# Shaping a nanobody against a Chitinophagaceae acetyltransferase

The starting design is a 113-residue nanobody, modelled with all three binding loops, CDR1 to CDR3, against an acetyltransferase from Chitinophagaceae.

Target sequence: MMIVPAIPADYKEITDVWQASVKATHHFLPADFTAQWRDQVETVFLPMVQLYCAKDEAGNIVGFVGVAEQKIEMLFLDPDSRGKGIGKQLTEFAIQTLQANAVDVNEQNEQAVGFYLKMGFKQVGRSEKDAQGNDYPILHLSL

Starting nanobody: DVQLQASGGGSVQAGGSLRLSCVASQNTRLLLYAGWYRQVPGSQRERVALIMGSSITYAGSVEGRFTISRDNAKNSIYLQMNNLKPEDSAVYYCRAGPFREYWGQGTQVTVSS

Backbone model:
């Protein structure tokens, strides 16, 4: 497993990983949520972060992390690659190499909340709506 | 550091038009997520229009009257405001970025009946 910078040619595969991950971990969202947002993830959000992907030995993208302004804005894993320490490795890379010290997480994504708390993040705030104004509460976590 | 400069406000009679401009100092990719907000004293800012990639949304109160546009070559977004009403009077702010919020200085719009 190697962590490498993403290039625009990777964005479609990275978005596939995002979609699969969200479907497996965000059951509180509408069934068509990922279909509605896929285009914006690929064409708006991915270009705006320092984007790194974890690749397996075959060169497949099995996870990725995106950092902007010292905050982890995106961290997603292929569902079949969970439990292999990839999320921890990507988070440590974001902290150590990309200087990340904060993350926002959907309050209803209990697994992600638990993961970041275990990694040493602490809740420092809460917003009732996400950055797009949707009614999905966000916890603000910081090291 | 990115700076946004909003301009184009002024006074106009009801039924009139104004065009607001917002110029970013650098990094045109921020304008992939950009919009206009407005605020009257004592109220929170409300979203008026938002561009997100190729998607555009409007507040219901301005739909059909206001048009947001982006010119990547000029590193700018615009708000064309037609058929203005007194209730459109506010300070208008531009915003860029889906993650960190970059805000312009306000520009006053005053619509008299």
């Amino acid at each position: 497993m190697m962590i490498v910078p993403a290039i625009p040619a990777d964005y479609k595969e990275i978005t596939d990983v995002w979609q699969a991950s969200v479907k497996a971990t965000h059951h509180f969202l509408p069934a068509d949520f990922t279909a509605q947002w896929r285009d914006q993830v690929e064409t708006v959000f991915l270009p705006m972060v320092q984007l790194y992907c974890a690749k397996d030995e075959a060169g497949n993208i099995v996870g990725f992390v995106g950092v902007a302004e010292q905050k982890i804005e995106m961290l997603f894993l292929d569902p079949d690659s969970r439990g292999k320490g990839i999320g921890k490795q990507l988070t440590e890379f974001a902290i150590q190499t990309l200087q990340a010290n904060a993350v926002d997480v959907n309050e209803q994504n209990e697994q992600a909340v638990g993961f970041y708390l275990k990694m040493g993040f602490k809740q420092v705030g809460r917003s009732e709506k996400d950055a797009q104004g949707n009614d999905y509460p966000i916890l603000h976590l910081s090291l | 550091d990115v700076q946004l400069q909003a301009s184009g406000g002024g006074s106009v009679q009801a039924g009139g038009s104004l065009r607001l401009s917002c110029v970013a100092s650098q990094n045109t990719r921020l304008l992939l997520y950009a919009g206009w907000y407005r605020q009257v004293p004592g109220s929170q800012r409300e979203r008026v229009a938002l561009i997100m990639g190729s998607s555009i949304t409007y507040a219901g109160s301005v739909e059909g009257r206001f048009t947001i546009s982006r010119d990547n070559a000029k590193n700018s977004i615009y708000l064309q405001m037609n058929n203005l009403k007194p209730e459109d009077s506010a300070v208008y702010y531009c915003r860029a970025g889906p993650f960190r919020e970059y805000w312009g200085q306000g520009t006053q719009v005053t619509v008299s009946s």

Numbering is sequential along each chain and follows no antibody scheme. All structures and outcomes here are computed, so every statement about binding is a prediction, not a measurement.

In CDR1, Arg29 meets the target's Pro47 and Leu32 meets its Met48. In CDR2, Met52 rests against the target's helical Trp37 and Gln40. In CDR3, Pro98 and Phe99 share the target's Phe45, while Arg100 and Tyr102 reach its Glu69.

Every swap is in the nanobody. Each variant is made from, and compared with, the working design, meaning the best one so far.

## Contacts across the three loops

Leu30 grazes the target's Met48, Phe99 touches Phe45, Val49 and Glu73, and Arg100 forms a salt bridge with Glu69. If we introduce Leu30Val + Phe99Tyr + Arg100Lys, should we expect an improvement?

Prediction: Yes, improvement is expected, and this becomes the working design. Tyr99 adds the target's Met48 and Ala68 and a hydrogen bond to the Phe45 backbone. Val30 stays peripheral, and Lys100 touches Glu69 without a salt bridge. Tyr102 loses its hydrogen bond to Glu69, and Met52 leaves Gln40. Tyrosine's hydroxyl plausibly helps, but the swaps cannot be credited separately.

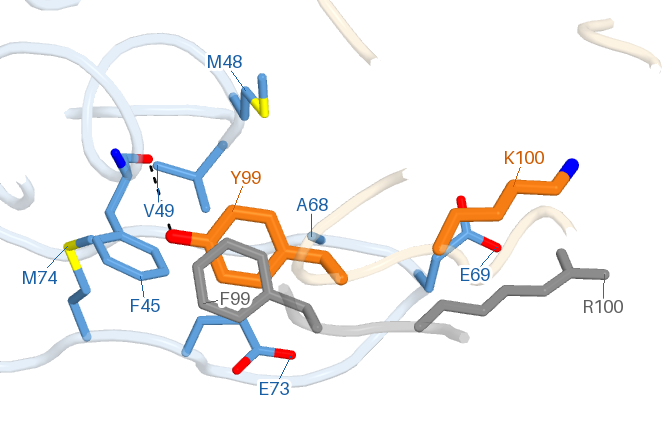
Phe99Tyr + Arg100Lys near the target's Phe45, Met48, Glu69 and Glu73, with old side chains gray, new ones orange and target residues blue. Only one of the repeated predictions is pictured each time, with dashes for its possible hydrogen bonds; the text follows the consensus of the predictions, so the two can differ.

Ser55 in CDR2 only brushes the target's Gln40. Does Ser55Ile weaken predicted binding?

Prediction: No, binding looks unaffected, and Ser55 stays. Ile55 lies against the target's Trp37 and Gln40, and Ser54 gains two hydrogen bonds to Gln40. However, Tyr99 loses its packing against Phe45, which may offset those gains.

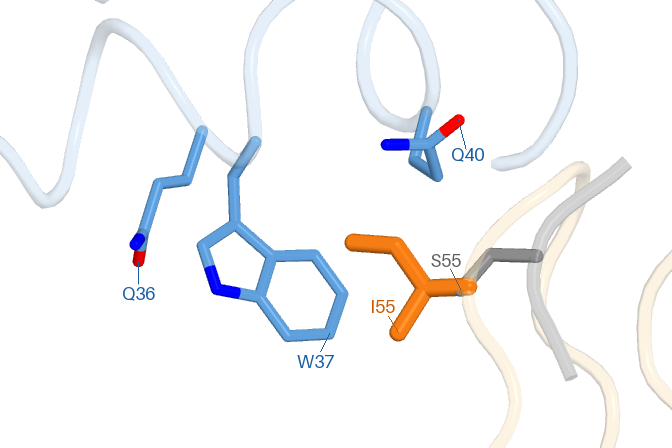
Ser55Ile beside the target's Gln36, Trp37 and Gln40.

Arg29 rests on the target's Pro47 and hydrogen-bonds to its backbone. By our best estimate, does Arg29Lys strengthen, weaken or preserve binding?

Prediction: It preserves binding, by this estimate, and the working design keeps arginine. Lys29 merely skims Pro47 and Met48, suggesting that the lost hydrogen bond contributes little.

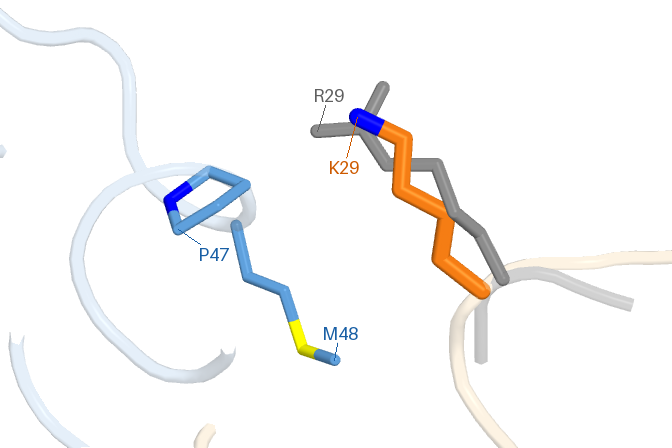
Arg29Lys beside the target's Pro47 and Met48.

Tyr33 in CDR1 touches the target's Phe45, Tyr99 spans five residues from Phe45 to Glu73, and Lys100 meets Glu69. Is the Tyr33Trp + Tyr99Gln + Lys100Glu variant predicted to bind more strongly?

Prediction: No, it appears to bind far more weakly and is dropped. It has no reliable modelled placement. Added bulk at 33, loss of the ring at 99 and a negative charge near Glu69 are all possible causes.

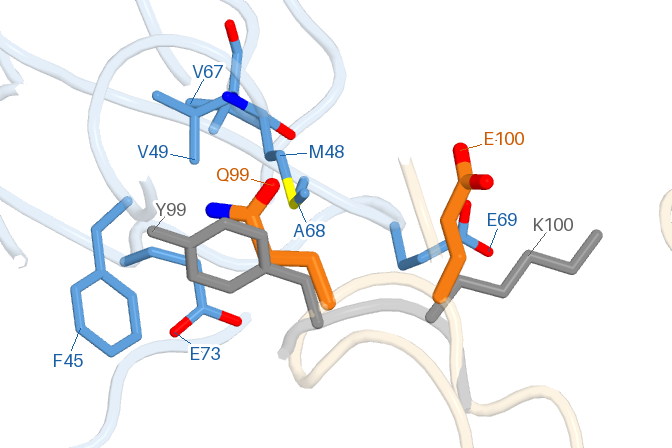
Tyr99Gln + Lys100Glu, laid onto the earlier design's pose, near the target's Phe45, Met48, Glu69 and Glu73.

## CDR2 and the target's helical surface

Met52 now rests only against the target's Trp37. How does Met52Ile compare with the working design?

Prediction: It probably outperforms it, and the swap is carried forward. Ile52 reaches the target's Trp37, Gln40, Val44 and Phe45. Tyr33 also gains a hydrogen bond to Gln132, and Ser55 settles against Gln40. A compact, branched side chain seems to fit this largely hydrophobic patch better than flexible methionine.

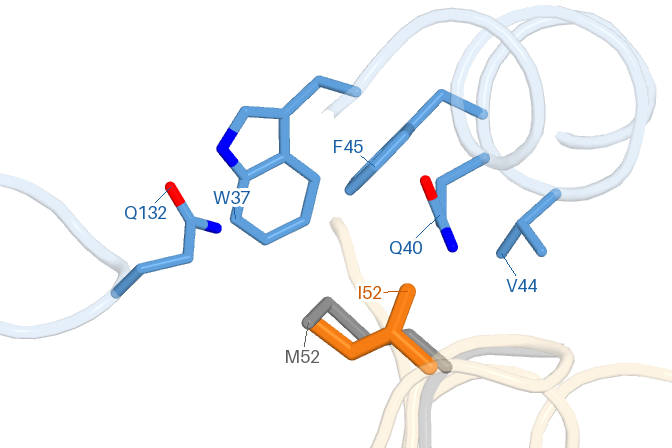
Met52Ile among the target's Trp37, Gln40, Val44 and Phe45.

Gly53 makes only glancing contact with the target's Val44. What is the verdict on Gly53Phe?

Prediction: Strongly unfavourable, with much weaker binding expected, so glycine stays. The model finds no convincing binding arrangement. There may be no room for a ring so close to the helix, or the loop may need backbone angles that glycine adopts easily.

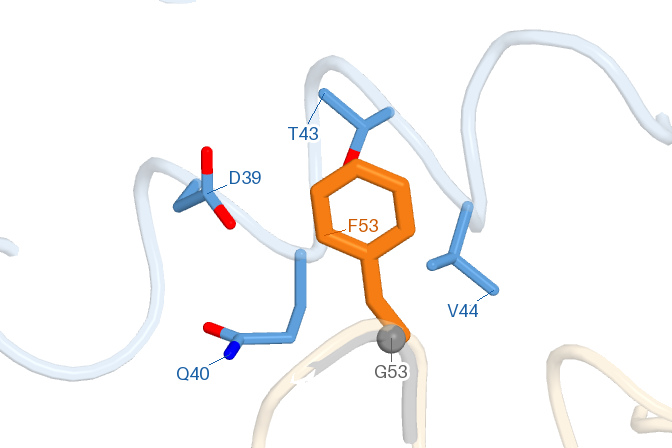
Gly53Phe, laid onto the earlier design's pose, beside the target's Gln40, Thr43 and Val44.

## CDR3 beside Phe45 and Met48

Pro98 sits against the target's Phe45 and Met48. If we introduce Pro98Thr, should we expect an improvement?

Prediction: No, expect a steep decline, and the swap is discarded. Thr98 touches the same two residues, so the contacts do not explain the result. Proline's ring may hold CDR3 in a useful shape.

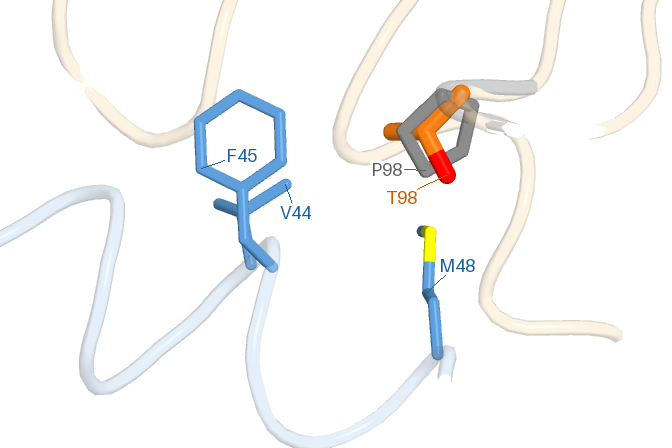
Pro98Thr near the target's Val44, Phe45 and Met48.

Pro98 therefore still faces the target's Phe45 and Met48. Does Pro98Arg weaken predicted binding?

Prediction: Yes, greatly, and proline is retained. Arg98 keeps only Phe45. The target's Met48 trades contact with Leu32 for contact with Tyr33, and Tyr99 loses its hydrogen bond to the Phe45 backbone. Both replacements suggest that this spot suits a rigid, nonpolar residue.

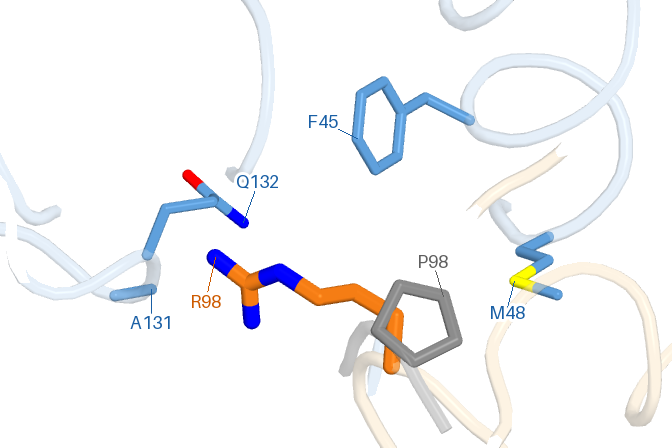
Pro98Arg near the target's Phe45, Met48, Ala131 and Gln132.

## CDR2 beside Trp37 and Gln40

With Ile52 in place, Ser55 lies against the target's Gln40. In this setting, do we estimate that Ser55Ile strengthens, weakens or preserves binding?

Prediction: It strengthens binding, by this estimate, and joins the working design. Again Ile55 covers the target's Trp37 and Gln40, and Ser54 forms two hydrogen bonds to Gln40. Leu32 lets go of Met48 and Ile52 of Val44, but this time Tyr99 keeps its packing against Phe45. That may explain the different outcome, and a swap that is neutral in one background can be worth revisiting in another.

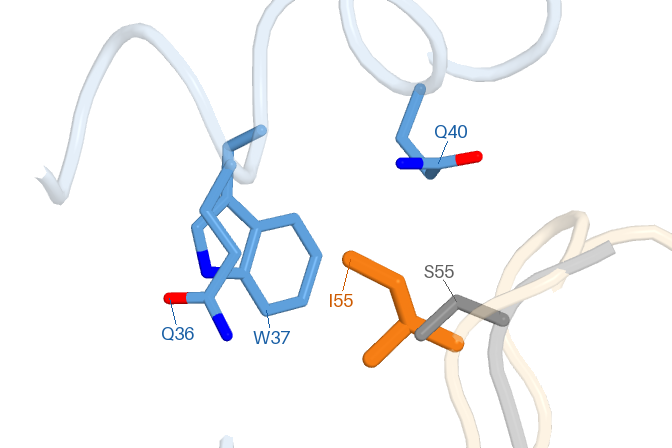
Ser55Ile next to the target's Gln36, Trp37 and Gln40.

Ile52 now nestles against the target's Trp37 and Phe45. Is the Ile52Trp variant predicted to bind more strongly?

Prediction: No, it appears far weaker, and isoleucine stays. The variant cannot be placed on the target with confidence. Tryptophan is probably too bulky for a space that accommodates methionine or isoleucine.

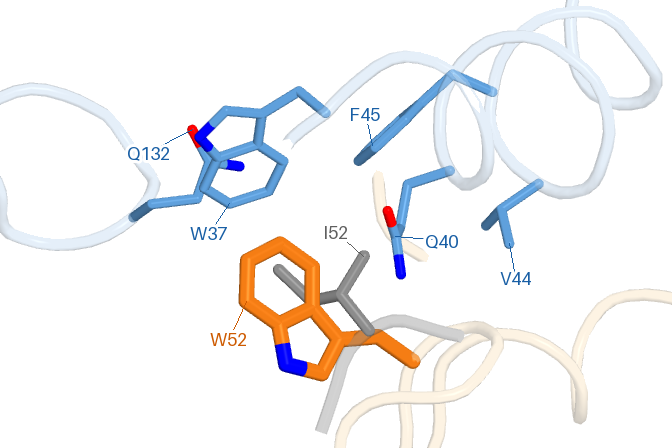
Ile52Trp among the target's Trp37, Gln40, Val44 and Phe45.

Ser54 hydrogen-bonds to the target's Gln40 through both its backbone and its side chain. How does Ser54Pro compare with the working design?

Prediction: It probably underperforms it by a wide margin and is set aside. Pro54 touches Gln40 but makes neither bond. Proline lacks both a hydroxyl and a backbone NH, a likely explanation, and it may also distort the loop.

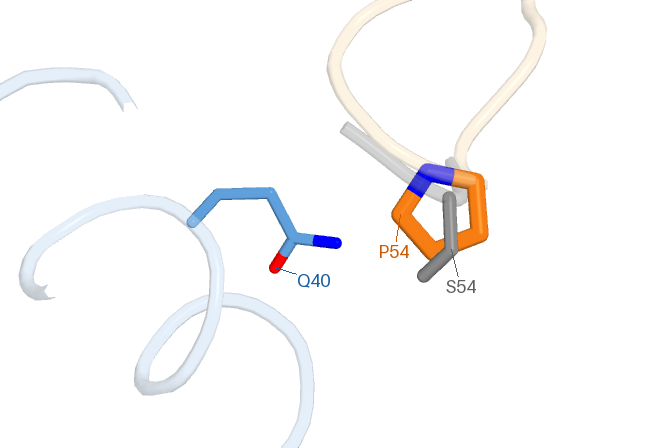
Ser54Pro beside the target's Gln40.

## The loops around Phe45

Leu32 touches the target's Val44, while Tyr33 meets Phe45 and hydrogen-bonds to Gln132. Tyr99 holds the Phe45 backbone and extends to Glu73. What is the verdict on Leu32Phe + Tyr33Arg + Tyr99Asp?

Prediction: Very unfavourable, with far weaker binding expected, and none of these swaps is kept. No dependable pose emerges. Two rings beside Phe45 give way to charges, and Asp99 could repel the target's Glu73, though no single swap can be blamed.

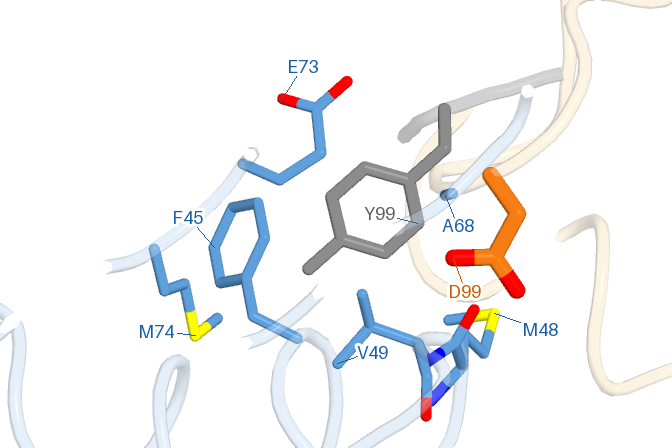
Tyr99Asp, laid onto the earlier design's pose, near the target's Phe45, Met48, Val49 and Glu73.

Ile52 contacts the target's Trp37 and Phe45, Ser54 bonds to Gln40, and Tyr99 bonds to the Phe45 backbone. If we introduce Ile52Val + Ser54Glu + Tyr99His, should we expect an improvement?

Prediction: No, expect a large decline, so the working design stands. Val52 keeps both contacts and adds Gln40, but Glu54 hardly reaches Gln40. His99 gains a hydrogen bond to Glu73 while losing Phase45 altogether. The losses at 54 and 99 are the likelier causes, although this variant cannot separate the three swaps.

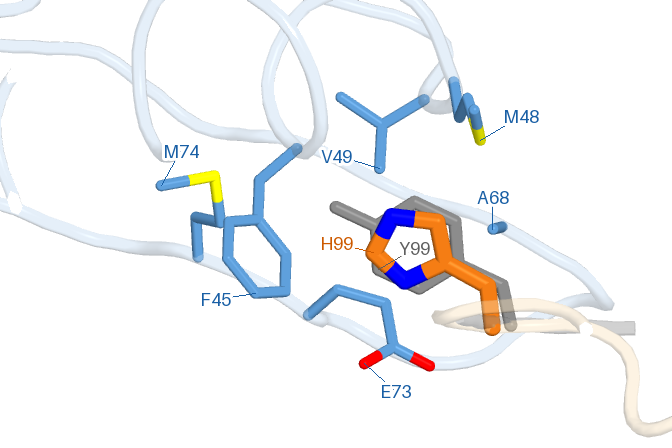
Tyr99His near the target's Phe45, Met48, Ala68 and Glu73.

## Contacts with Gln132, Gln40 and Glu69

Leu50 in CDR2 leans on the target's Gln132. Does Leu50Arg weaken predicted binding?

Prediction: Yes, it does, and leucine stays. Arg50 keeps the contact and adds a hydrogen bond to Gln132. However, Tyr99 no longer packs against Phe45, and Arg29 loses the hydrogen bond it now makes to the target's Thr43 backbone. The longer, charged side chain may shift the nanobody at a cost that one new bond cannot repay.

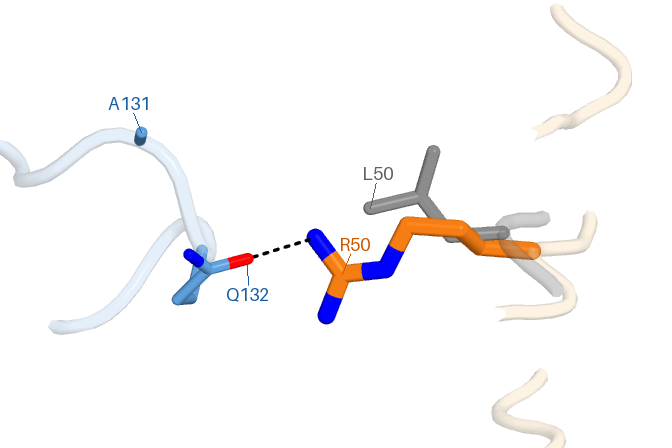
Leu50Arg beside the target's Ala131 and Gln132.

Ile55 covers the target's Trp37 and Gln40. By our best estimate, does Ile55Thr strengthen, weaken or preserve binding?

Prediction: It weakens binding, by this estimate, and is not adopted. Thr55 touches Trp37 and hydrogen-bonds to Gln40, while Leu32 regains Met48 and Ile52 regains Val44. Yet Ser54 loses both bonds to Gln40, which are also absent with serine at 55. Isoleucine seems to position its neighbour better than either small polar residue.

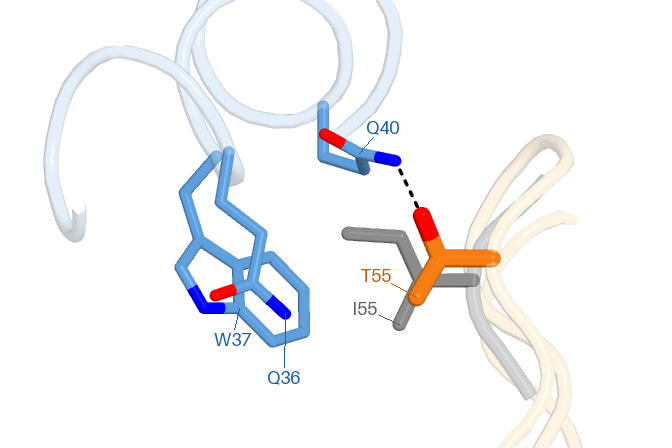
Ile55Thr beside the target's Gln36, Trp37 and Gln40.

Lys100 rests against the target's Glu69. Is the Lys100Arg variant predicted to bind more strongly?

Prediction: No, it appears comparable, and lysine stays. Arg100 touches Glu69 without restoring the original salt bridge, and Arg29 loses its bond to the Thr43 backbone. The choice between these positive side chains seems to matter little here.

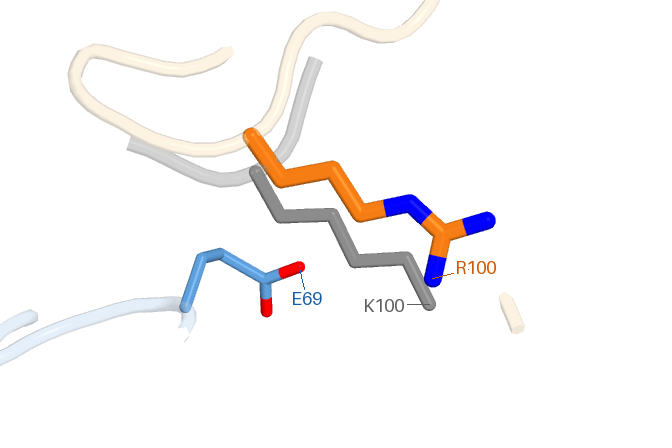
Lys100Arg beside the target's Glu69.

## What the target asks of a binder

The best design overall carries Leu30Val + Met52Ile + Ser55Ile + Phe99Tyr + Arg100Lys. It is predicted to bind far better than the starting design, with a confidently modelled interface.

Final nanobody: DVQLQASGGGSVQAGGSLRLSCVASQNTRVLLYAGWYRQVPGSQRERVALIIGSIITYAGSVEGRFTISRDNAKNSIYLQMNNLKPEDSAVYYCRAGPYKEYWGQGTQVTVSS

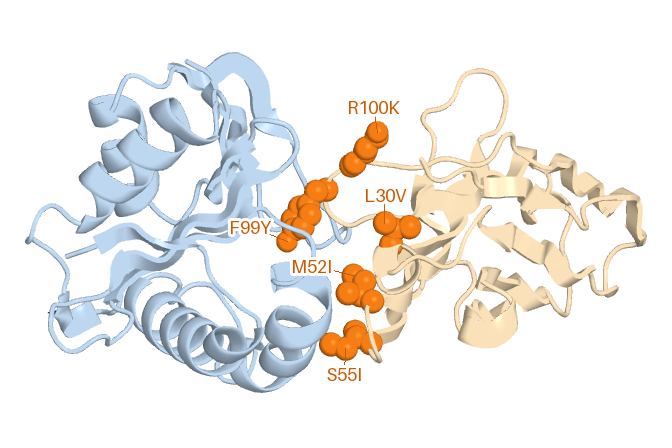
The whole final complex, with the target pale blue, the nanobody pale orange and side chains that differ from the start as orange spheres.

The predictions favor a binder that surrounds the target's Phe45, here with Tyr33, Ile52, Pro98 and Tyr99. Position 98 does best with rigid proline. Position 99 appears suited to tyrosine, which combines broad packing with a backbone hydrogen bond, although it was only changed alongside other residues.

Along the target's Trp37 and Gln40, the predictions favor branched, nonpolar isoleucine at 52 and 55, glycine at 53, and serine at 54 to hydrogen-bond with Gln40. Leucine is preferred to arginine at 50, beside Gln132. Positions 29 and 100 accept either lysine or arginine.

The predictions argue against large rings at 52 or 53, proline at 54, and replacing Pro98 with threonine or arginine. They also warn against buying a new hydrogen bond at the expense of existing contacts with the target's Phe45 or Gln40.